The surface that this antibody Fv covers on its target, a bacteriocin immunity protein from Bacillales, is made of helices and adjoining loops, with aromatic and aliphatic side chains set among polar and acidic ones.

Target sequence: MDKLTKEELIFLVKELMNPTLDNEKVSEYLDLLEKNVPHPAPSDLIFWSNEDYTAEQVVKIALNYKDE

Starting design: VH: QVQLQQSGAELVKPGASVKLSCKASGYRFTYYYMNWVRQRPEQGLEWIGWINPYDGNIQYNEKFKGKATLTTDTSSSTAYMQLSRLTSEDSAVYFCARWFSSSDEDYWGQGTLVTVSA VL: DIVMTQSPATLSVTPGDRVSLSCRASQSVSFLLHWYQQKSHESPRLLIKYVSTRASGIPSRFSGSGSGSDFTLSINSVEPEDVGVYYCQNRGRGRATFGAGTKLELK

Computed backbone of the complex, before any changes:
Amino acid sequence: MDKLTKEELIFLVKELMNPTLDNEKVSEYLDLLEKNVPHPAPSDLIFWSNEDYTAEQVVKIALNYKDE
Amino acid sequence: QVQLQQSGAELVKPGASVKLSCKASGYRFTYYYMNWVRQRPEQGLEWIGWINPYDGNIQYNEKFKGKATLTTDTSSSTAYMQLSRLTSEDSAVYFCARWFSSSDEDYWGQGTLVTVSA
Amino acid sequence: DIVMTQSPATLSVTPGDRVSLSCRASQSVSFLLHWYQQKSHESPRLLIKYVSTRASGIPSRFSGSGSGSDFTLSINSVEPEDVGVYYCQNRGRGRATFGAGTKLELK
Repeated sequence: MDKLTKEELIFLVKELMNPTLDNEKVSEYLDLLEKNVPHPAPSDLIFWSNEDYTAEQVVKIALNYKDE
Repeated sequence: QVQLQQSGAELVKPGASVKLSCKASGYRFTYYYMNWVRQRPEQGLEWIGWINPYDGNIQYNEKFKGKATLTTDTSSSTAYMQLSRLTSEDSAVYFCARWFSSSDEDYWGQGTLVTVSA
Repeated sequence: DIVMTQSPATLSVTPGDRVSLSCRASQSVSFLLHWYQQKSHESPRLLIKYVSTRASGIPSRFSGSGSGSDFTLSINSVEPEDVGVYYCQNRGRGRATFGAGTKLELK
């Protein structure tokens, strides 16, 4: 699997944060994000958390996630 | 195989408290939020709140603040919900659920029936 | 707070019918709209996530559409095992709301 850059991950998250993103692309972009970060549920940082993260913060958290 | 096993039915008196449990297995407990949902007889689904076992963060539906208290025990991979000052309006089935996040699936417990009766 | 309004409350059908279930949000929820099925005496089952993506194992007769505040779950040929209650759900900003449900029953 090809590894996405931090900049590419930020692009994906910004697209997912865009309410006009085509519905057909949502699953594709979430799959790419999930496969490229150690965080087990990166969509939760975007859609479910009660924090107001920026795309850059989401990517930072997702890349720096540590297993317990 | 992911499983959420909930505690057995409860019969309690008005004014009492009850603590329901939801034991998770088949996945890393701290990776995912745990949600709780109420369903009163012949009624729809009501989201109560979630707890994140990773950091202990909690969000309640405002309707259930003061009624429900969510906790976890990570050593036993178990989520708990305490319901306080019970009335007949609290009689319902209560579900725990691990809702989908990225490309994954939902997992629901089997539900716990709580009956509040004088 | 977001209110999800489902219609009709009950839908009586014959196997093979094409049916549509409506879900309207009180304000835009973008693509953060999901559908659940609950059969009698069972836990809810995820059908559709993000408006139109079928969950794993969901038959292709189920489809979702819509955007913003108006959404539809379609069943293009109802089967007897589809009897149950269908809920739409919004999840965002740490909160979730279900609609009141549409009961699907056989004539």

HC and LC denote the binder's heavy and light chains, each numbered sequentially. All structures and outcomes here are computed predictions, untested by experiment. Each trial alters the working design, the best so far, and is compared with it.

If LC Ser30Thr, Leu32Ile and Gly92Lys went into the binder, would the modelled complex be more or less stable?

Prediction: Much less stable, so the starting design stays. LC residues 30 and 32 still rest against target Pro19 and Phe47, respectively. LC Lys92 grazes target Phe47, where glycine also brushed Trp48. These small differences do not explain so large a drop.

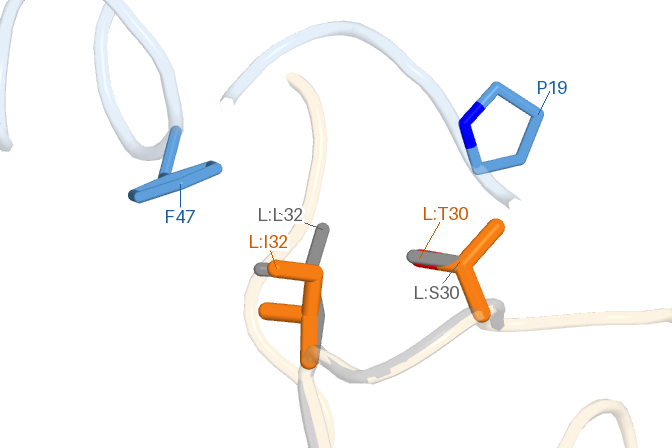
LC Ser30Thr and Leu32Ile near target Pro19 and Phe47, with old side chains gray, new ones orange and target residues blue. Only one of the repeated predictions is pictured each time, with dashes for its possible hydrogen bonds; the discussion ignores those that don't recur across predictions.

Is predicted binding enhanced by the HC Tyr54Leu and Trp99Phe variant?

Prediction: No, essentially unaltered, and neither change is kept. HC Leu54 gives up the tyrosine's contacts with target Tyr65 and Glu68, and the HC Ser101 backbone loses its hydrogen bond to target Ser43. HC Phe99 still meets target Trp48. Neither original ring seems indispensable, though opposing effects could cancel.

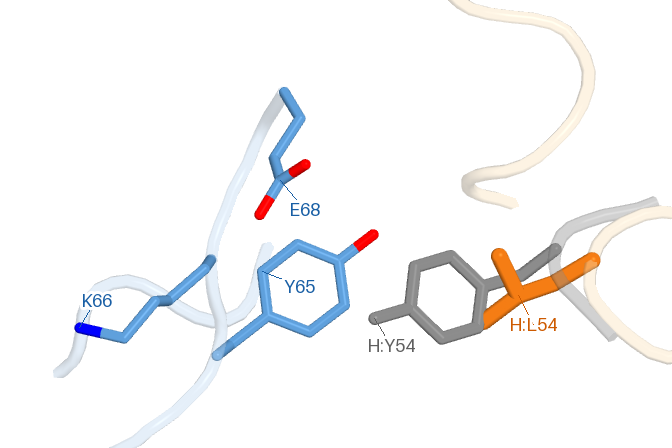
HC Tyr54Leu near target Tyr65, Lys66 and Glu68.

Is the variant with HC Ser101Leu, HC Ser102Ile and LC Gly92Phe expected to be a weaker or stronger partner?

Prediction: Far weaker, it appears, and it is dropped. In the working design, both serines hydrogen-bond to target Ser43, with HC Ser101 against target Ala41 and HC Ser102 against target Glu34. The variant cannot be placed reliably, so its contacts are unknown. Bulky hydrophobic groups may suit this largely polar patch poorly.

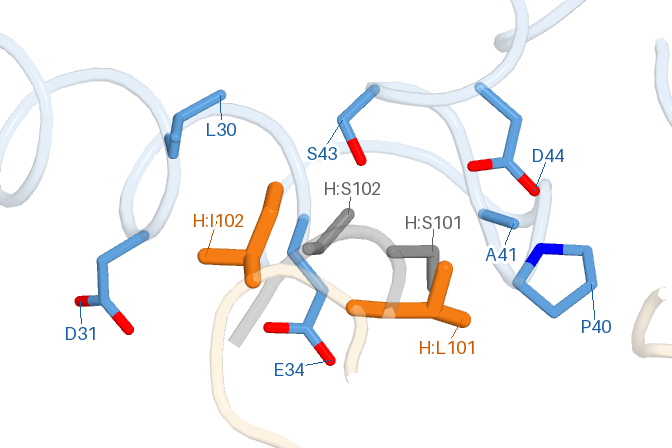
HC Ser101Leu and Ser102Ile near target Glu34, Ala41, Ser43 and Asp44.

Where does the variant with HC Tyr54His, HC Asn57Phe and LC Leu32Tyr stand in predicted binding?

Prediction: Far behind the working design, which stays. The original residues meet target Tyr65 and Glu68, Asn50, and Phe47, respectively, while the variant has no dependable arrangement. Phenylalanine cannot reproduce the hydrogen bond from HC Asn57 to target Asn50, which is one possible cause.

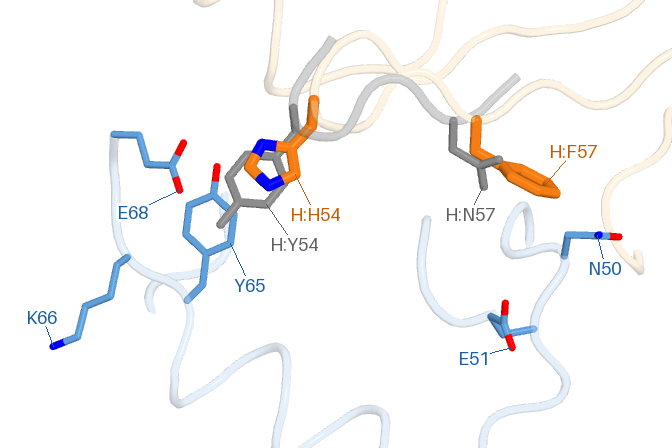
HC Tyr54His and Asn57Phe near target Asn50, Tyr65 and Glu68.

Do HC Tyr33Glu, LC Arg91Lys and LC Arg93Ser reduce the binder's computed hold on the target?

Prediction: Yes, greatly, and they are discarded. Beforehand, HC Tyr33 and LC Arg91 lie against target Trp48, and LC Arg93 shares a backbone hydrogen bond with target Phe47. Afterwards, the binder's position is uncertain. Trading an aromatic wall for a negative charge on an acidic target is plausibly costly.

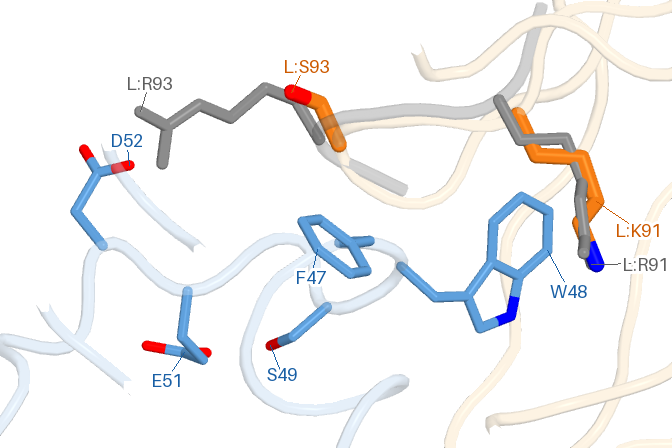
LC Arg91Lys and Arg93Ser near target Phe47, Trp48 and Ser49.

With HC Trp99Ile, LC Ser30Gly and LC Phe31Tyr, would the modelled complex be more or less stable?

Prediction: More stable, and all three enter the working design. LC Tyr31 keeps the ring's contacts with target Val26 and Phe47, adds Pro19 and Leu21, and hydrogen-bonds to the Leu16 backbone, presumably through its new hydroxyl. LC Gly30 only skims target Pro19. HC Ile99 still meets target Trp48, now joined by HC Asn35. Backbone hydrogen bonds from LC Gly66 and Arg93 to target Asn23 and Phe47 disappear. The tyrosine is an attractive explanation, but its effect is not isolated.

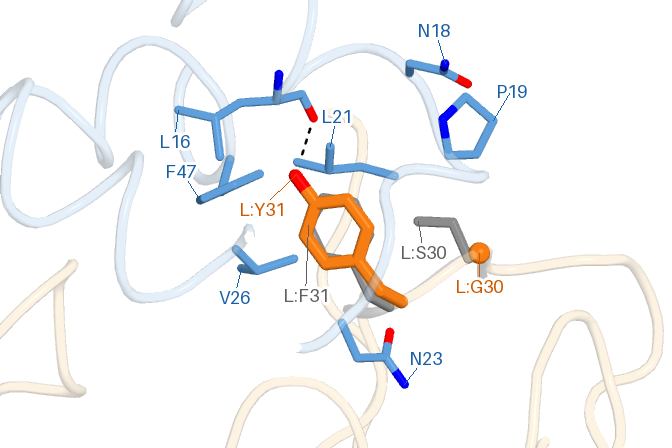
LC Phe31Tyr and Ser30Gly near target Leu16, Pro19, Leu21, Val26 and Phe47.

Do HC Tyr33Phe and Ser102Asn enhance predicted binding?

Prediction: No, it is diminished, and neither is kept. HC Phe33 retains target Trp48 but loses the tyrosine's contact with Asp44. HC Asn102 still touches target Leu30 but lacks the serine's hydrogen bonds to Glu34 and Ser43. Since the hydrophobic contacts survive, the lost polar ones probably matter.

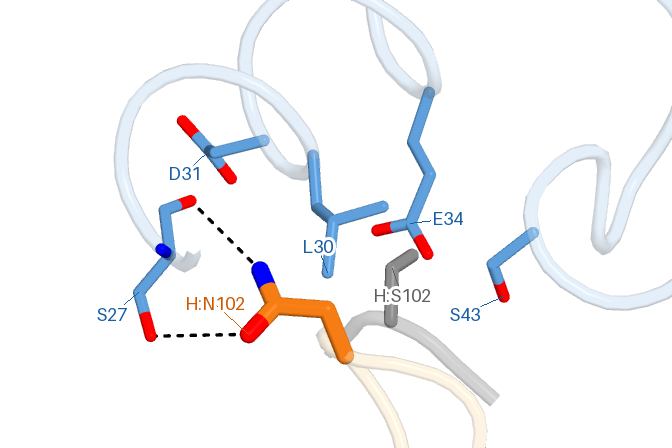
HC Ser102Asn near target Leu30, Glu34 and Ser43.

Are HC Tyr32Phe, Tyr54Asp and Asn57Tyr expected to make a weaker or stronger partner?

Prediction: Much weaker, it appears, so the working design stands. The original residues contact target Ala41, Tyr65 and Asn50, respectively, and no trustworthy placement emerges for their replacements. Aspartate might be repelled by nearby target Glu68, and a ring at HC 57 may again disturb the hydrogen bond to target Asn50.

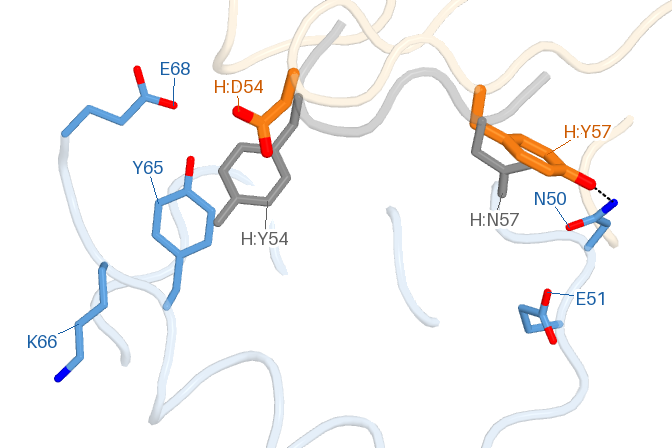
HC Asn57Tyr and Tyr54Asp near target Asn50, Glu51, Tyr65 and Glu68.

Where do LC Gly30Leu and Arg93Gly leave the binder in predicted binding?

Prediction: Far behind the working design, so both are dropped. LC Gly30 only brushes target Pro19, as LC Arg93 does target Phe47 and Ser49, and the variant's docking is uncertain. Such light contacts do not explain the loss, though exchanging glycines for other residues, or the reverse, can reshape loops.

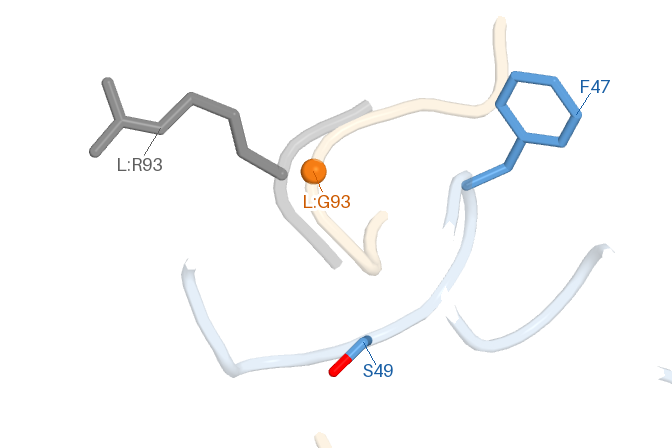
LC Arg93Gly near target Phe47 and Ser49.

Do HC Tyr32Gln, HC Tyr33Ser and LC Tyr31Arg loosen the computed hold on the target?

Prediction: Yes, severely, and none is retained. The changes remove rings from target Ala41, from Asp44 and Trp48, and from the hydrophobic patch around Pro19 and Val26. No reliable complex emerges. Polar or charged replacements probably cannot supply the broad packing surfaces of these tyrosines.

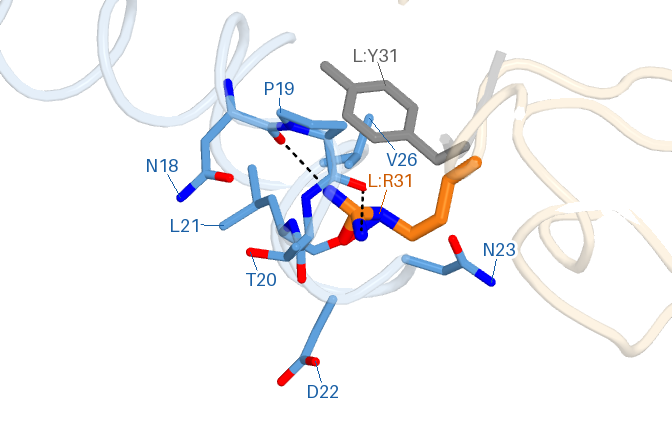
LC Tyr31Arg near target Pro19, Leu21 and Val26.

If HC Arg28His, Asn35Tyr and Ser102Tyr went in, would the modelled complex be more or less stable?

Prediction: Much less stable, so they are set aside. In the working design, HC Arg28 forms a salt bridge with target Asp67, HC Asn35 touches target Trp48, and HC Ser102 hydrogen-bonds to target Glu34 and Ser43. The new contacts cannot be established. Mostly neutral histidine may forfeit the charge pairing, and the tyrosines may crowd their sites.

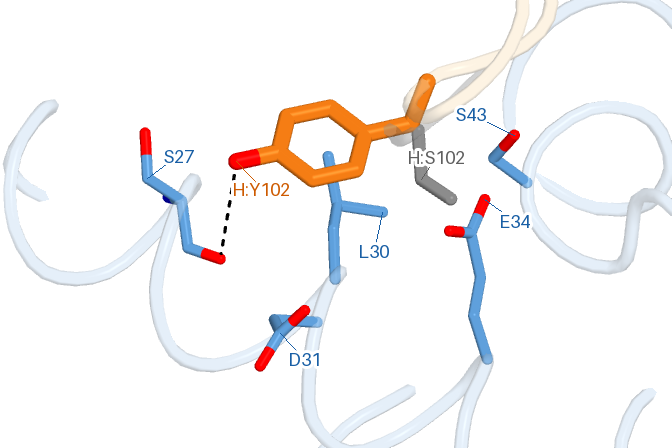
HC Ser102Tyr near target Leu30, Glu34 and Ser43.

Is predicted binding enhanced by LC Val29Ile, Arg91Phe and Arg93Asn?

Prediction: Yes, enhanced, and all three are carried forward. LC Phe91 lies against both target Phe47 and Trp48, where arginine packed only against Trp48. LC Asn93 and Gly94 gain backbone hydrogen bonds with target Phe47. LC Tyr31 gains one with target Pro19, which LC Ile29 now grazes. HC Asn35 and Ile99 lose their packing with target Trp48. Added aromatic contact and better backbone pairing may together outweigh that loss.

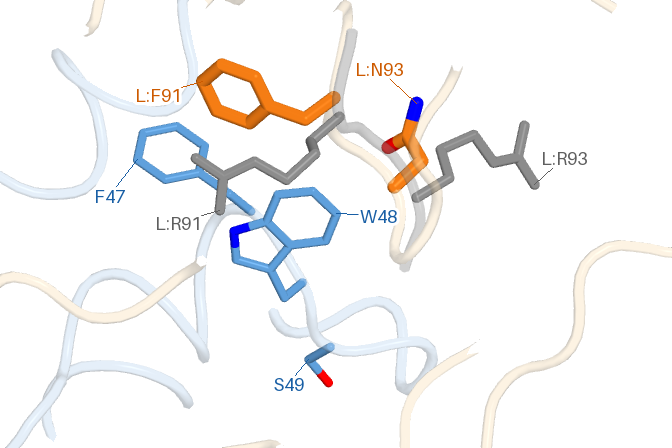
LC Arg91Phe and Arg93Asn near target Phe47, Trp48 and Ser49.

Is the variant with HC Tyr33Phe, LC Ile29Val and LC Leu32Ile expected to be a weaker or stronger partner?

Prediction: Far weaker, it appears, and it is not adopted. Beforehand, HC Tyr33 meets target Asp44 and Trp48, LC Ile29 skims target Pro19, and LC Leu32 rests on target Phe47. The variant has no convincing placement. The missing hydroxyl or altered branching at LC 32 could contribute, as each also features in an earlier setback.

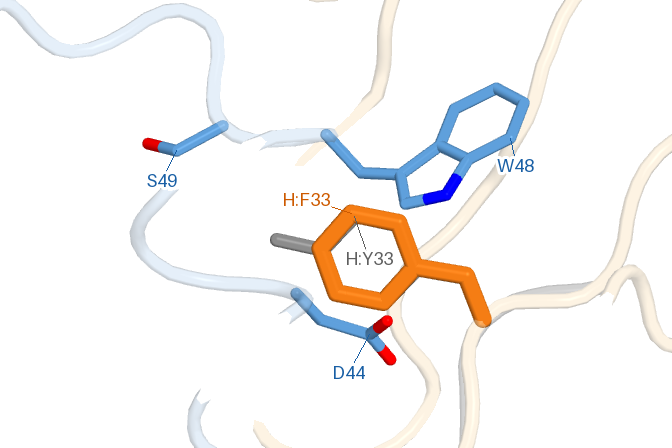
HC Tyr33Phe near target Asp44, Trp48 and Ser49.

Where does the HC Tyr31His and Phe100Thr variant stand in predicted binding?

Prediction: Ahead, and it becomes the working design. HC Thr100 exchanges packing against target Trp48 for a hydrogen bond to Asp44, whose carboxylate is a natural partner for a hydroxyl. HC His31 packs less against target Asp67 but keeps the hydrogen bond to it and the contacts with Pro40 and Tyr65. HC Trp47 and Ile99 now meet target Trp48, HC Tyr33 trades target Asp44 for Ser49, and LC Tyr31 loses its backbone bond to target Pro19. The smaller threonine may let its neighbors settle around the target's tryptophan, but neither change is tested alone.

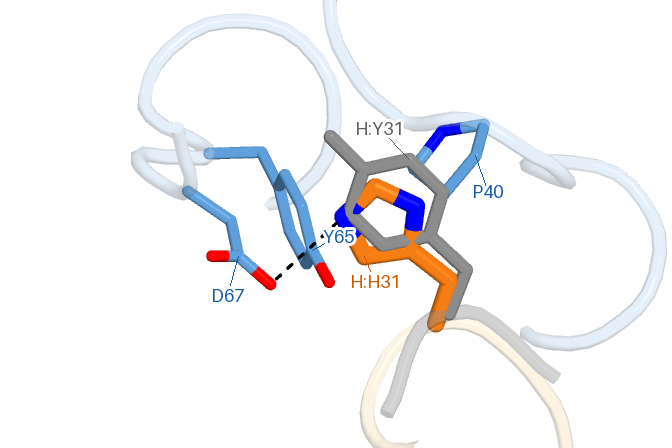
HC Tyr31His near target Pro40, Tyr65 and Asp67.

Do HC Asp104Tyr, LC Gly30Asn and LC Phe91Tyr reduce the computed hold on the target?

Prediction: Yes, sharply, and the working design stays. HC Asp104 and LC Gly30 lightly touch target Pro40 and Pro19, respectively, while LC Phe91 sits against target Phe47 and Trp48. The variant's contacts are unresolved. Burying a hydroxyl among those rings could be costly, as could added bulk at the other positions.

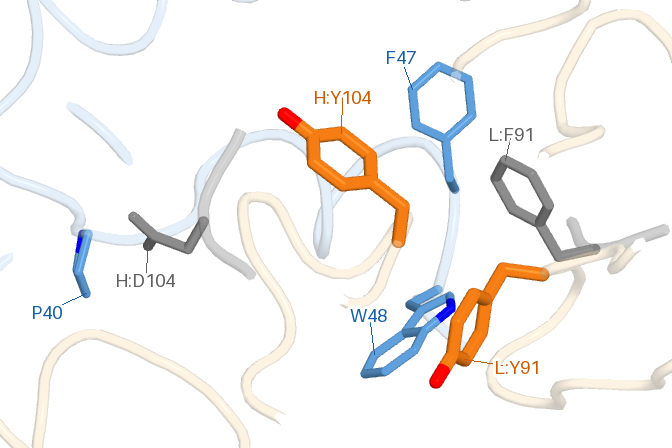
LC Phe91Tyr and HC Asp104Tyr near target Pro40, Phe47 and Trp48.

The best design overall combines HC Tyr31His, Trp99Ile and Phe100Thr with LC Val29Ile, Ser30Gly, Phe31Tyr, Arg91Phe and Arg93Asn. It is predicted to bind far better than the start, with a confidently modelled interface.

Final design: VH: QVQLQQSGAELVKPGASVKLSCKASGYRFTHYYMNWVRQRPEQGLEWIGWINPYDGNIQYNEKFKGKATLTTDTSSSTAYMQLSRLTSEDSAVYFCARITSSSDEDYWGQGTLVTVSA VL: DIVMTQSPATLSVTPGDRVSLSCRASQSIGYLLHWYQQKSHESPRLLIKYVSTRASGIPSRFSGSGSGSDFTLSINSVEPEDVGVYYCQNFGNGRATFGAGTKLELK

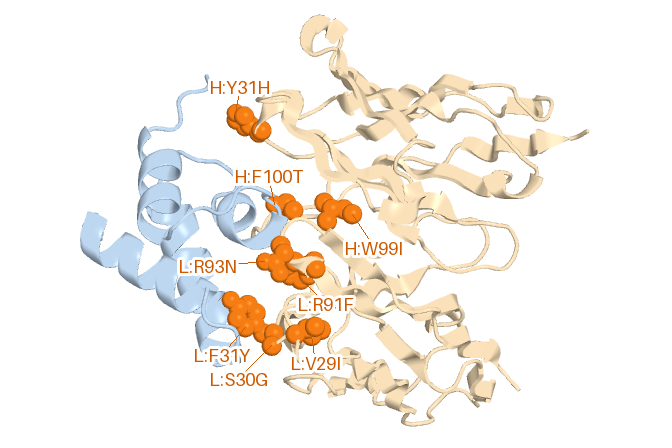
The whole final complex, with the target pale blue, the binder pale orange and side chains that differ from the start as orange spheres.

The predictions favor a hydrophobic enclosure for target Phe47 and Trp48, built from HC Tyr33, Trp47, Trp50 and Ile99 and LC Leu32, Phe91 and Ala96, and secured by backbone hydrogen bonds from LC Asn93 and Gly94. Beside it, LC Tyr31 and Tyr50 cover target Pro19, Leu21, Val26 and Leu30, with the former also bonding to the target's Leu16 backbone.

Around target Glu34, Ser43 and Asp44, they favor small hydroxyl-bearing residues at HC 100 to 103. Further out, HC Arg28 and His31 pair with target Asp67, and HC Asn57 hydrogen-bonds to target Asn50 and Glu51.

They disfavor replacing HC Tyr33 or LC Leu32, enlarging HC Ser102 or LC Gly92, putting a ring at HC 57, and going beyond serine in size at LC 30. Each warning rests on changes made in combination, so it marks a likely risk without proving a single cause.